Side-chain substitutions in a nanobody against a bacterial OB-fold protein

The target was an OB-fold domain-containing protein from the bacterium Domibacillus.

Target sequence: MKKWIAAAAAAIVLSACSAEEEMVQSTFSEGTESIIEEPSEEELAEQMKEEAVPAKFTELNADEPPVGKKVAATGRVTEVIEPGLTGSFSLQAPDGTYVIMNATQTEVEINESVTVYGTVAVEKAKDGTPAINAVIVEK

Starting nanobody, numbered sequentially along the chain: QLQLVESGGGLVQAGGSLRLSCTASGSSLYMGWFRQGPGKEREFVAVIFVHSGTGYYVDSVKGRFTISRDNAKNTLYLQMNSLKSEDTAVYYCAASRFSPMYFLNWGKGTRVTVSS

The two are predicted to dock like this:
Amino acid sequence: MKKWIAAAAAAIVLSACSAEEEMVQSTFSEGTESIIEEPSEEELAEQMKEEAVPAKFTELNADEPPVGKKVAATGRVTEVIEPGLTGSFSLQAPDGTYVIMNATQTEVEINESVTVYGTVAVEKAKDGTPAINAVIVEK
Amino acid sequence: QLQLVESGGGLVQAGGSLRLSCTASGSSLYMGWFRQGPGKEREFVAVIFVHSGTGYYVDSVKGRFTISRDNAKNTLYLQMNSLKSEDTAVYYCAASRFSPMYFLNWGKGTRVTVSS
Repeated sequence: MKKWIAAAAAAIVLSACSAEEEMVQSTFSEGTESIIEEPSEEELAEQMKEEAVPAKFTELNADEPPVGKKVAATGRVTEVIEPGLTGSFSLQAPDGTYVIMNATQTEVEINESVTVYGTVAVEKAKDGTPAINAVIVEK
Repeated sequence: QLQLVESGGGLVQAGGSLRLSCTASGSSLYMGWFRQGPGKEREFVAVIFVHSGTGYYVDSVKGRFTISRDNAKNTLYLQMNSLKSEDTAVYYCAASRFSPMYFLNWGKGTRVTVSS
């Protein structure tokens, strides 16, 4: 069975530069068809953990946060904003509070200490709190 | 294991419209549609970045296809308008939890046939 990497006929849109558009162009213009070895989910998760840097509240709270930057944050869950598999929660870290958009298979409860790994979100929370799209939650 | 179930395929005349649906059993950062036409390799159609809601498309479908998602139902859609015979394919829903380079979760596909 051929392994499938994201395949695209290189539909490139450069009308409005964003981190998302650049990633689409790079990813889908390269991977029309591939015989290369497909990484496992475990390998992708380990790569995320290796590449993530500690989140810095002052950087993520800035007017133009580094959208898409791979970050890690450790703290205590202080609020479950939306429960469930597509939910969100507040994470109080030593340097500030983050809203975590939970894109994982792991639910959290108030007062749990967790480490999240993910990417800086395009938009802050409605109250202005910096947001992280988490793909890994470790308890 | 993330499970993806497509529906909405069928026979439609050129110029017509069809909406595909894909129900997912869990979350991912990237969801998309790919298709495989008769005698062709599987090709990218559209991808949505789930948290931003922004969709990106292969050139051949821009202006005709719209990718969208209903977060409450965890369902991905592809609205296909102005269909052409070259849109005939099996359409696959796919998801990626970590990277848009590797779509590791795939549905079984739904067939779309566009007749002249």

Structures and outcomes alike were computed, so predictions rather than assays decided how each variant ranked.

The first step, S52E, scored above the starting design and was kept. The binder's serine had hydrogen-bonded to target E20, whereas the glutamate found no steady partner. Binder R69 gained a hydrogen bond to target T86, so the benefit may have been indirect.

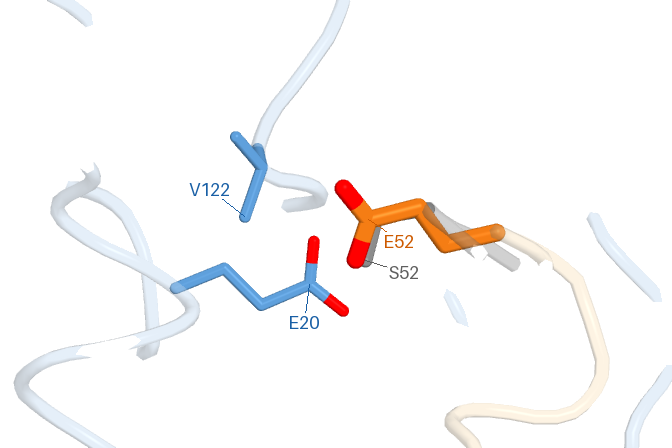
S52E near target E20 and V122, with the old side chain in gray, the new one in orange and target residues in blue. The close-ups each come from a single predicted structure, whose polar contacts are dashed; the description keeps to bonds found in a majority of the models.

Added to that design, F49H was predicted to bind more tightly and was carried forward. The phenylalanine had no consistent contact at this stage, and the histidine only grazed target N133. The nanobody shifted on the target, which may have mattered more than that faint contact.

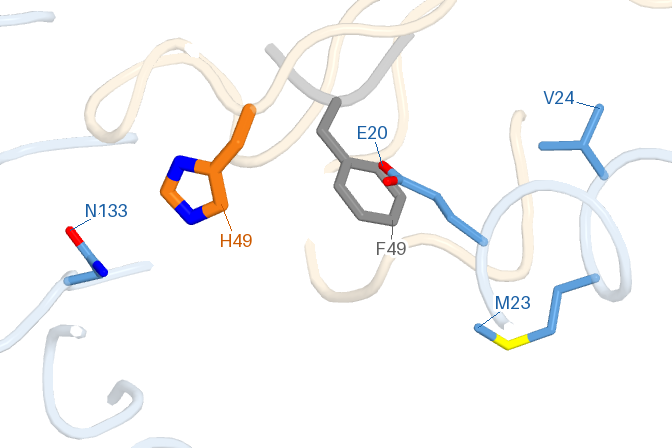
F49H with target E20, M23, V24 and N133.

P100L came next, scored above the best design so far and joined the earlier substitutions. The proline had rested against target M23, while leucine reached V24 and F28 on the same helix, probably covering that hydrophobic surface better. Binder F34, R42 and W106 also gained contact with target W4.

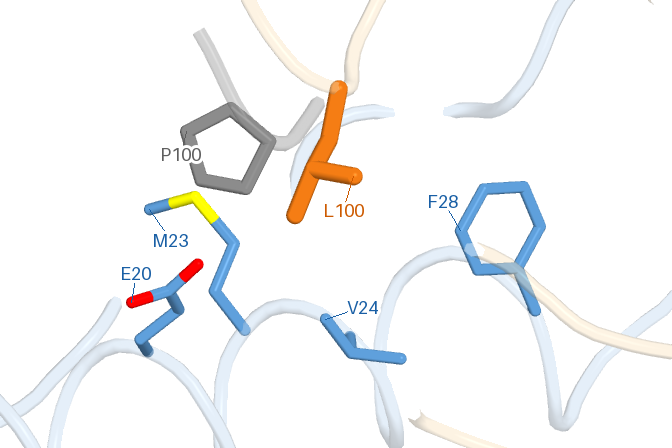
P100L beside target M23, V24 and F28.

With Y30T, the nanobody was predicted to bind far more weakly, so tyrosine stayed. Y30 had hydrogen-bonded to target E20, a reach that threonine is probably too short to make. The variant could not be placed reliably on the target, leaving that explanation uncertain.

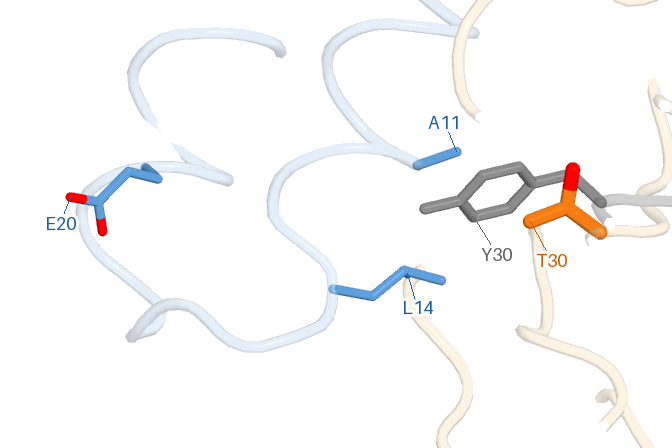
Y30T with target A11, L14 and E20.

L29W scored far below the best design so far and was dropped. The leucine had sat against V135 on a target strand. A bulky tryptophan may not fit there, though the prediction gave no dependable arrangement of the complex to confirm it.

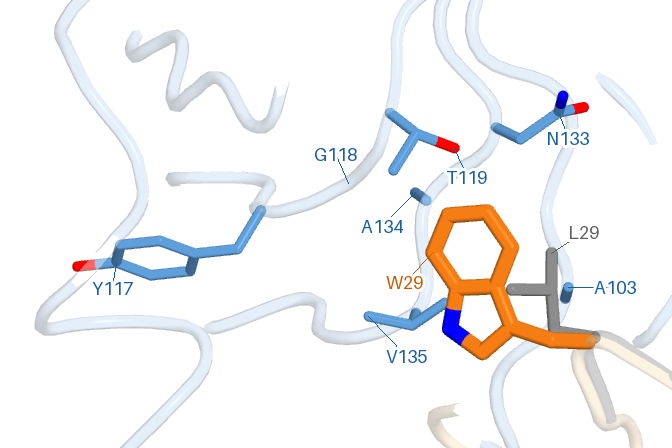
L29W laid onto the earlier design's pose, near target A103, N133 and V135.

The next step, H51I, was predicted to bind more weakly and was set aside. Histidine had touched target T86, M101 and N102 and hydrogen-bonded to the N102 backbone. Isoleucine lay against target M101, A103 and N133, but its side chain cannot form hydrogen bonds, which may explain the loss.

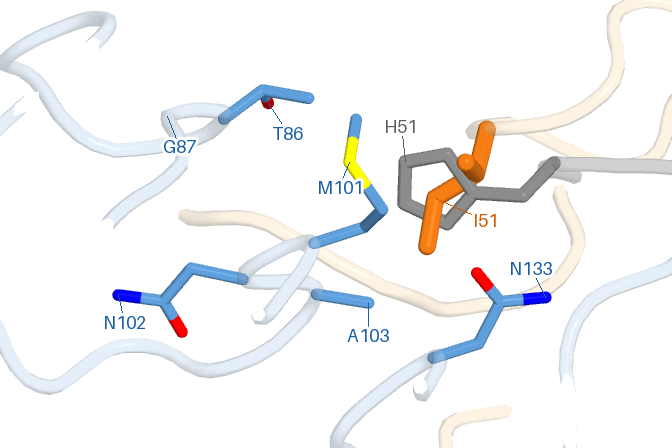
H51I among target T86, M101, N102, A103 and N133.

R97T scored far below the best design so far, and arginine was retained. Its salt bridge to target E41 gave way to glancing contacts with target E41, A103 and V135. A new salt bridge between binder K62 and target E21 apparently could not compensate.

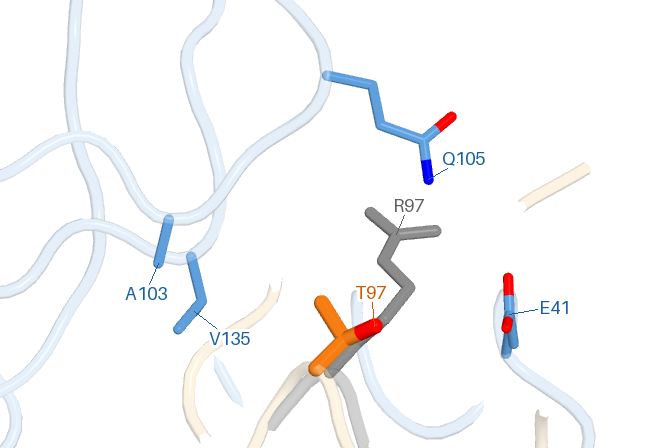
R97T with target E41, A103, Q105 and V135.

Predicted binding was much weaker with S27Y, which was discarded. The serine had nestled against target L85, T86 and A103, with a hydrogen bond to T86 and a backbone-to-backbone bond with T104. Tyrosine touched target L85, T104 and Q105 but made neither bond, and the nanobody moved. The ring was probably too large for the close fit against these loops.

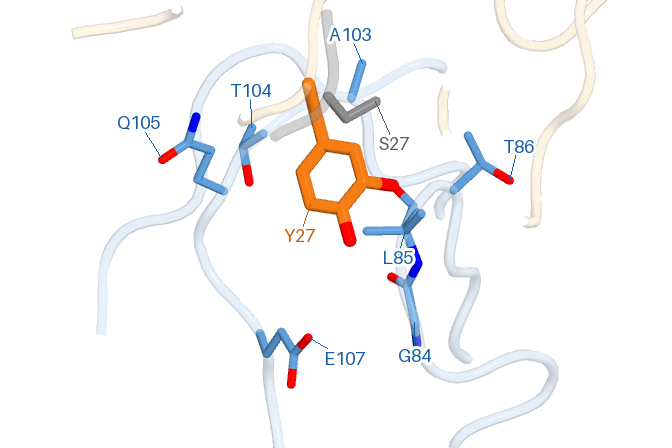
S27Y beside target L85, T86, A103, T104 and Q105.

M101D scored about level with the best design so far, and methionine stayed. Binder M101 had made a backbone-to-backbone hydrogen bond with target A6 and leaned on A8, while aspartate only brushed target I5 and M23. The methionine's contacts seemed to contribute little.

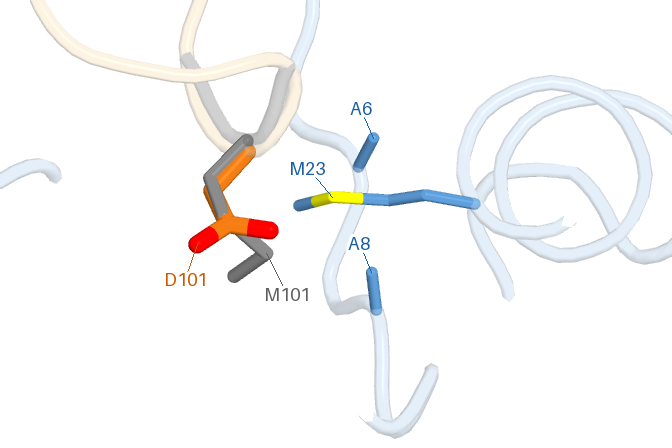
M101D with target A6, A8 and M23.

The substitution R97K was predicted to bind more weakly and was not kept. Lysine preserved the salt bridge to target E41 and added a hydrogen bond to target Q105, but binder N105 lost its bond to E41 and binder S27 its bond to target T104. The penalty was smaller than with threonine, suggesting that charge supplied part of arginine's value and its shape the rest.

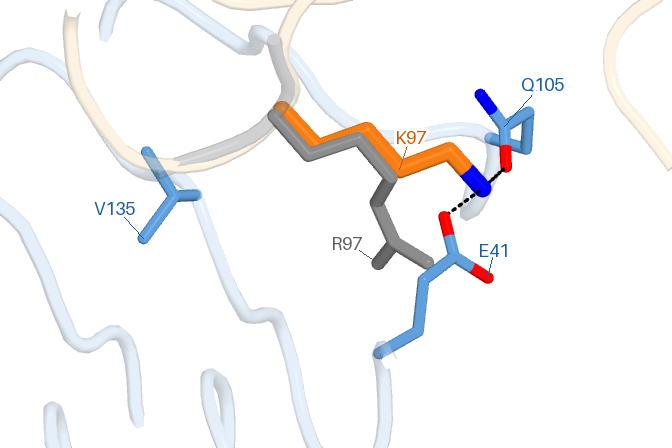
R97K near target E41, Q105 and V135.

L104E scored far below the best design so far and was rejected. Leucine had lain against target K3, E38 and E41, whereas glutamate touched target L44 instead, and binder N105 lost its hydrogen bond to E41. Repulsion from the target's glutamates was a likely cause.

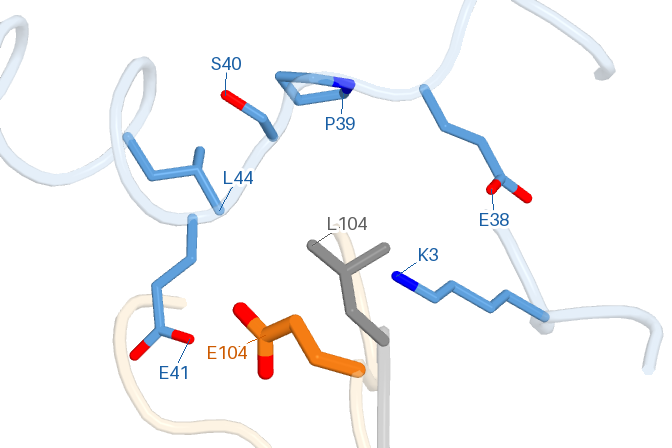
L104E with target K3, E38, E41 and L44.

With R97H, the design was predicted to bind far more weakly, so arginine again remained. Histidine made no salt bridge and only skimmed target E41, A103, Q105 and V135, while binder S27 lost its bonds to target T86 and T104. Being shorter and mostly uncharged, histidine probably fell short for the same reason as threonine.

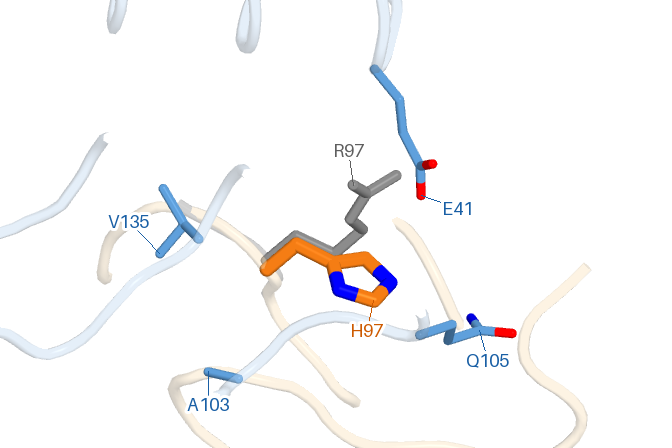
R97H beside target E41, A103, Q105 and V135.

Y102R scored below the best design so far and was left behind. Arginine kept the tyrosine's contacts with target P39 and L44 but traded I5 for I35 and E38. Binder F34, R42 and W106 all came away from target W4, so an aromatic ring here may help hold the target's N-terminal segment against the nanobody.

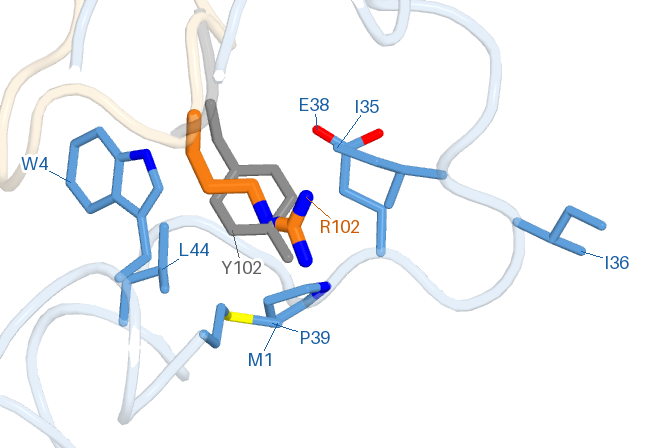
Y102R with target W4, I35, E38, P39 and L44.

The following step, L100R, was predicted to bind more weakly, and leucine stayed. Arginine gave up target V24 and F28 for marginal contact with A8 and A10, and binder Y102 lost target I5. As with proline, the result suggested that this position benefits from a hydrophobic side chain able to reach V24 and F28.

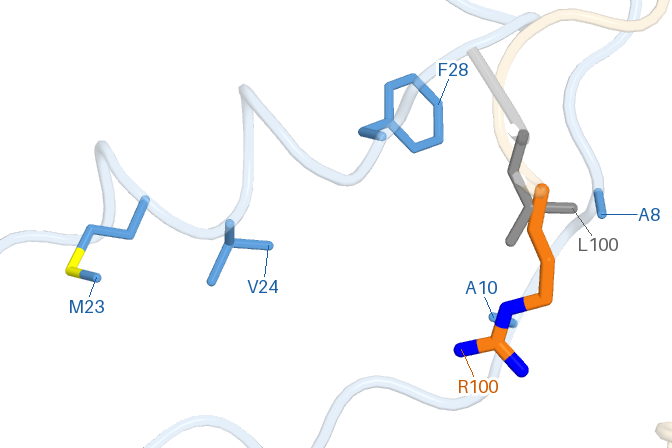
L100R near target A8, A10, V24 and F28.

F98I scored far below the best design so far and was dropped. Isoleucine still touched target L44, A45 and V135 but no longer reached I136, and binder R42 lost target W4. The change in contacts was modest for so large a fall, but the phenyl ring may have filled this hydrophobic site in a way that a smaller, branched side chain could not.

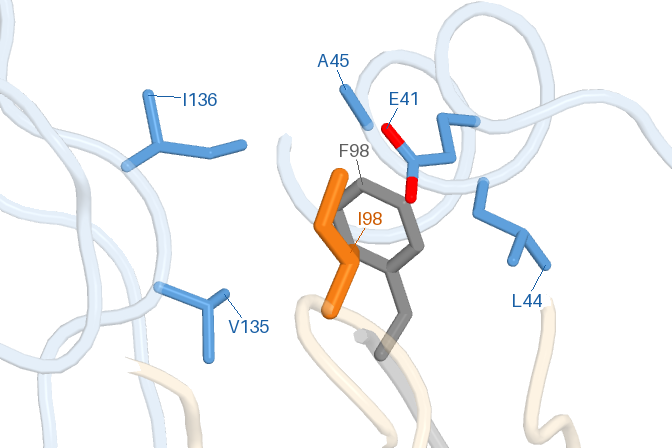
F98I among target L44, A45, V135 and I136.

Y102W left predicted binding essentially unchanged and was not adopted. Tryptophan preserved the tyrosine's contacts with target I5, P39 and L44 and added I36 and E38, while binder R42 lost target W4. Either aromatic ring seemed to serve, with no net gain from the larger one.

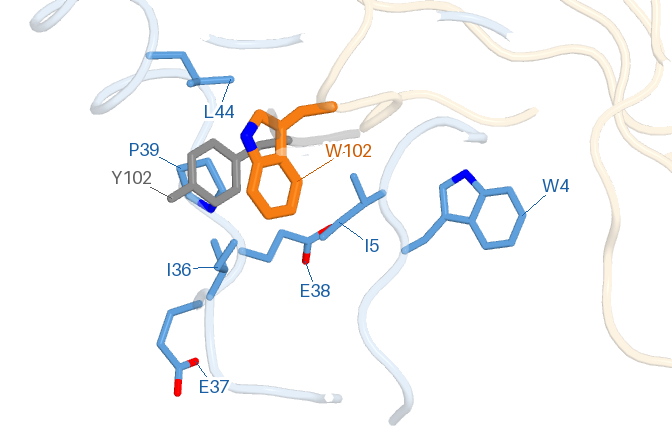
Y102W with target I5, I36, E38, P39 and L44.

E52N scored below the best design so far, so glutamate was retained. Although it had lacked a partner when introduced, binder E52 by now lay against target V122 and hydrogen-bonded to its backbone and to target N133. Asparagine kept only a faint touch on V122, perhaps because it was too short to make those bonds.

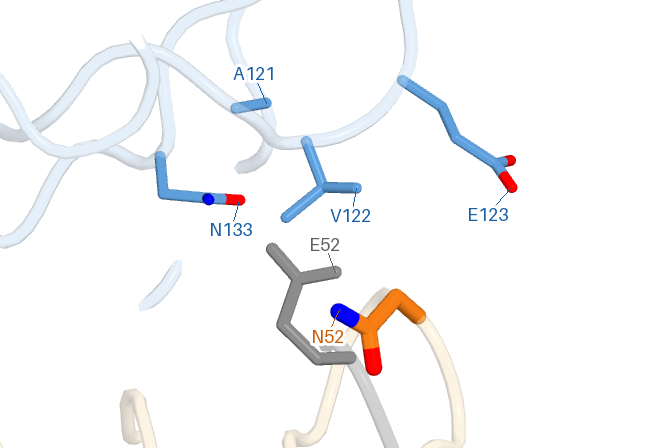
E52N beside target A121, V122, E123 and N133.

The best design overall carried S52E/F49H/P100L. It was predicted to bind far more tightly than the start, with moderate confidence in the modelled interface.

Final sequence: QLQLVESGGGLVQAGGSLRLSCTASGSSLYMGWFRQGPGKEREFVAVIHVHEGTGYYVDSVKGRFTISRDNAKNTLYLQMNSLKSEDTAVYYCAASRFSLMYFLNWGKGTRVTVSS

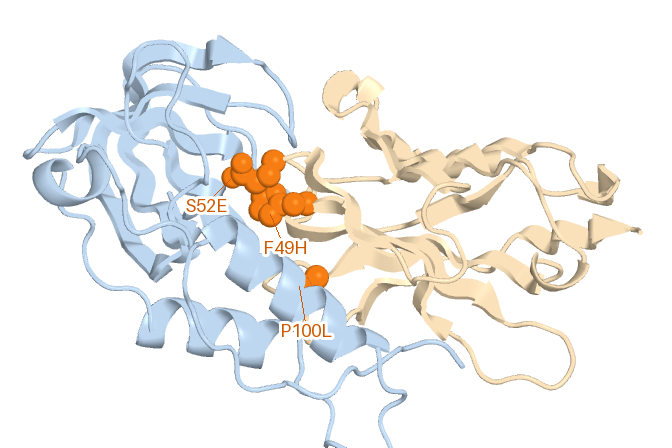
The whole final complex, with the target in pale blue, the binder in pale orange and the S52E/F49H/P100L side chains as orange spheres.

Against this target, the predictions favored a binder with well-fitted hydrophobic side chains: phenylalanine at 98 against target L44, A45, V135 and I136, leucine at 100 against target V24 and F28, and tyrosine or tryptophan at 102 against target I5, P39 and L44. Around the acidic target E41, they favored a long, positive side chain at 97, with arginine ahead of lysine, and an uncharged leucine at 104.

The preferred polar residues were a small serine at 27 against target T86 and T104, tyrosine at 30 reaching target E20, histidine at 51 bonding to the target N102 backbone, and glutamate at 52 reaching target V122 and N133. Histidine was also preferred to phenylalanine at 49, though its contacts did not show why, and binder position 101 tolerated aspartate in place of methionine.

The predictions argued most strongly against bulky rings at binder positions 27 and 29, smaller replacements at 30 and 98, loss of the positive charge at 97 and a negative charge at 104. Arginine at the hydrophobic positions 100 and 102 carried a lesser but clear cost.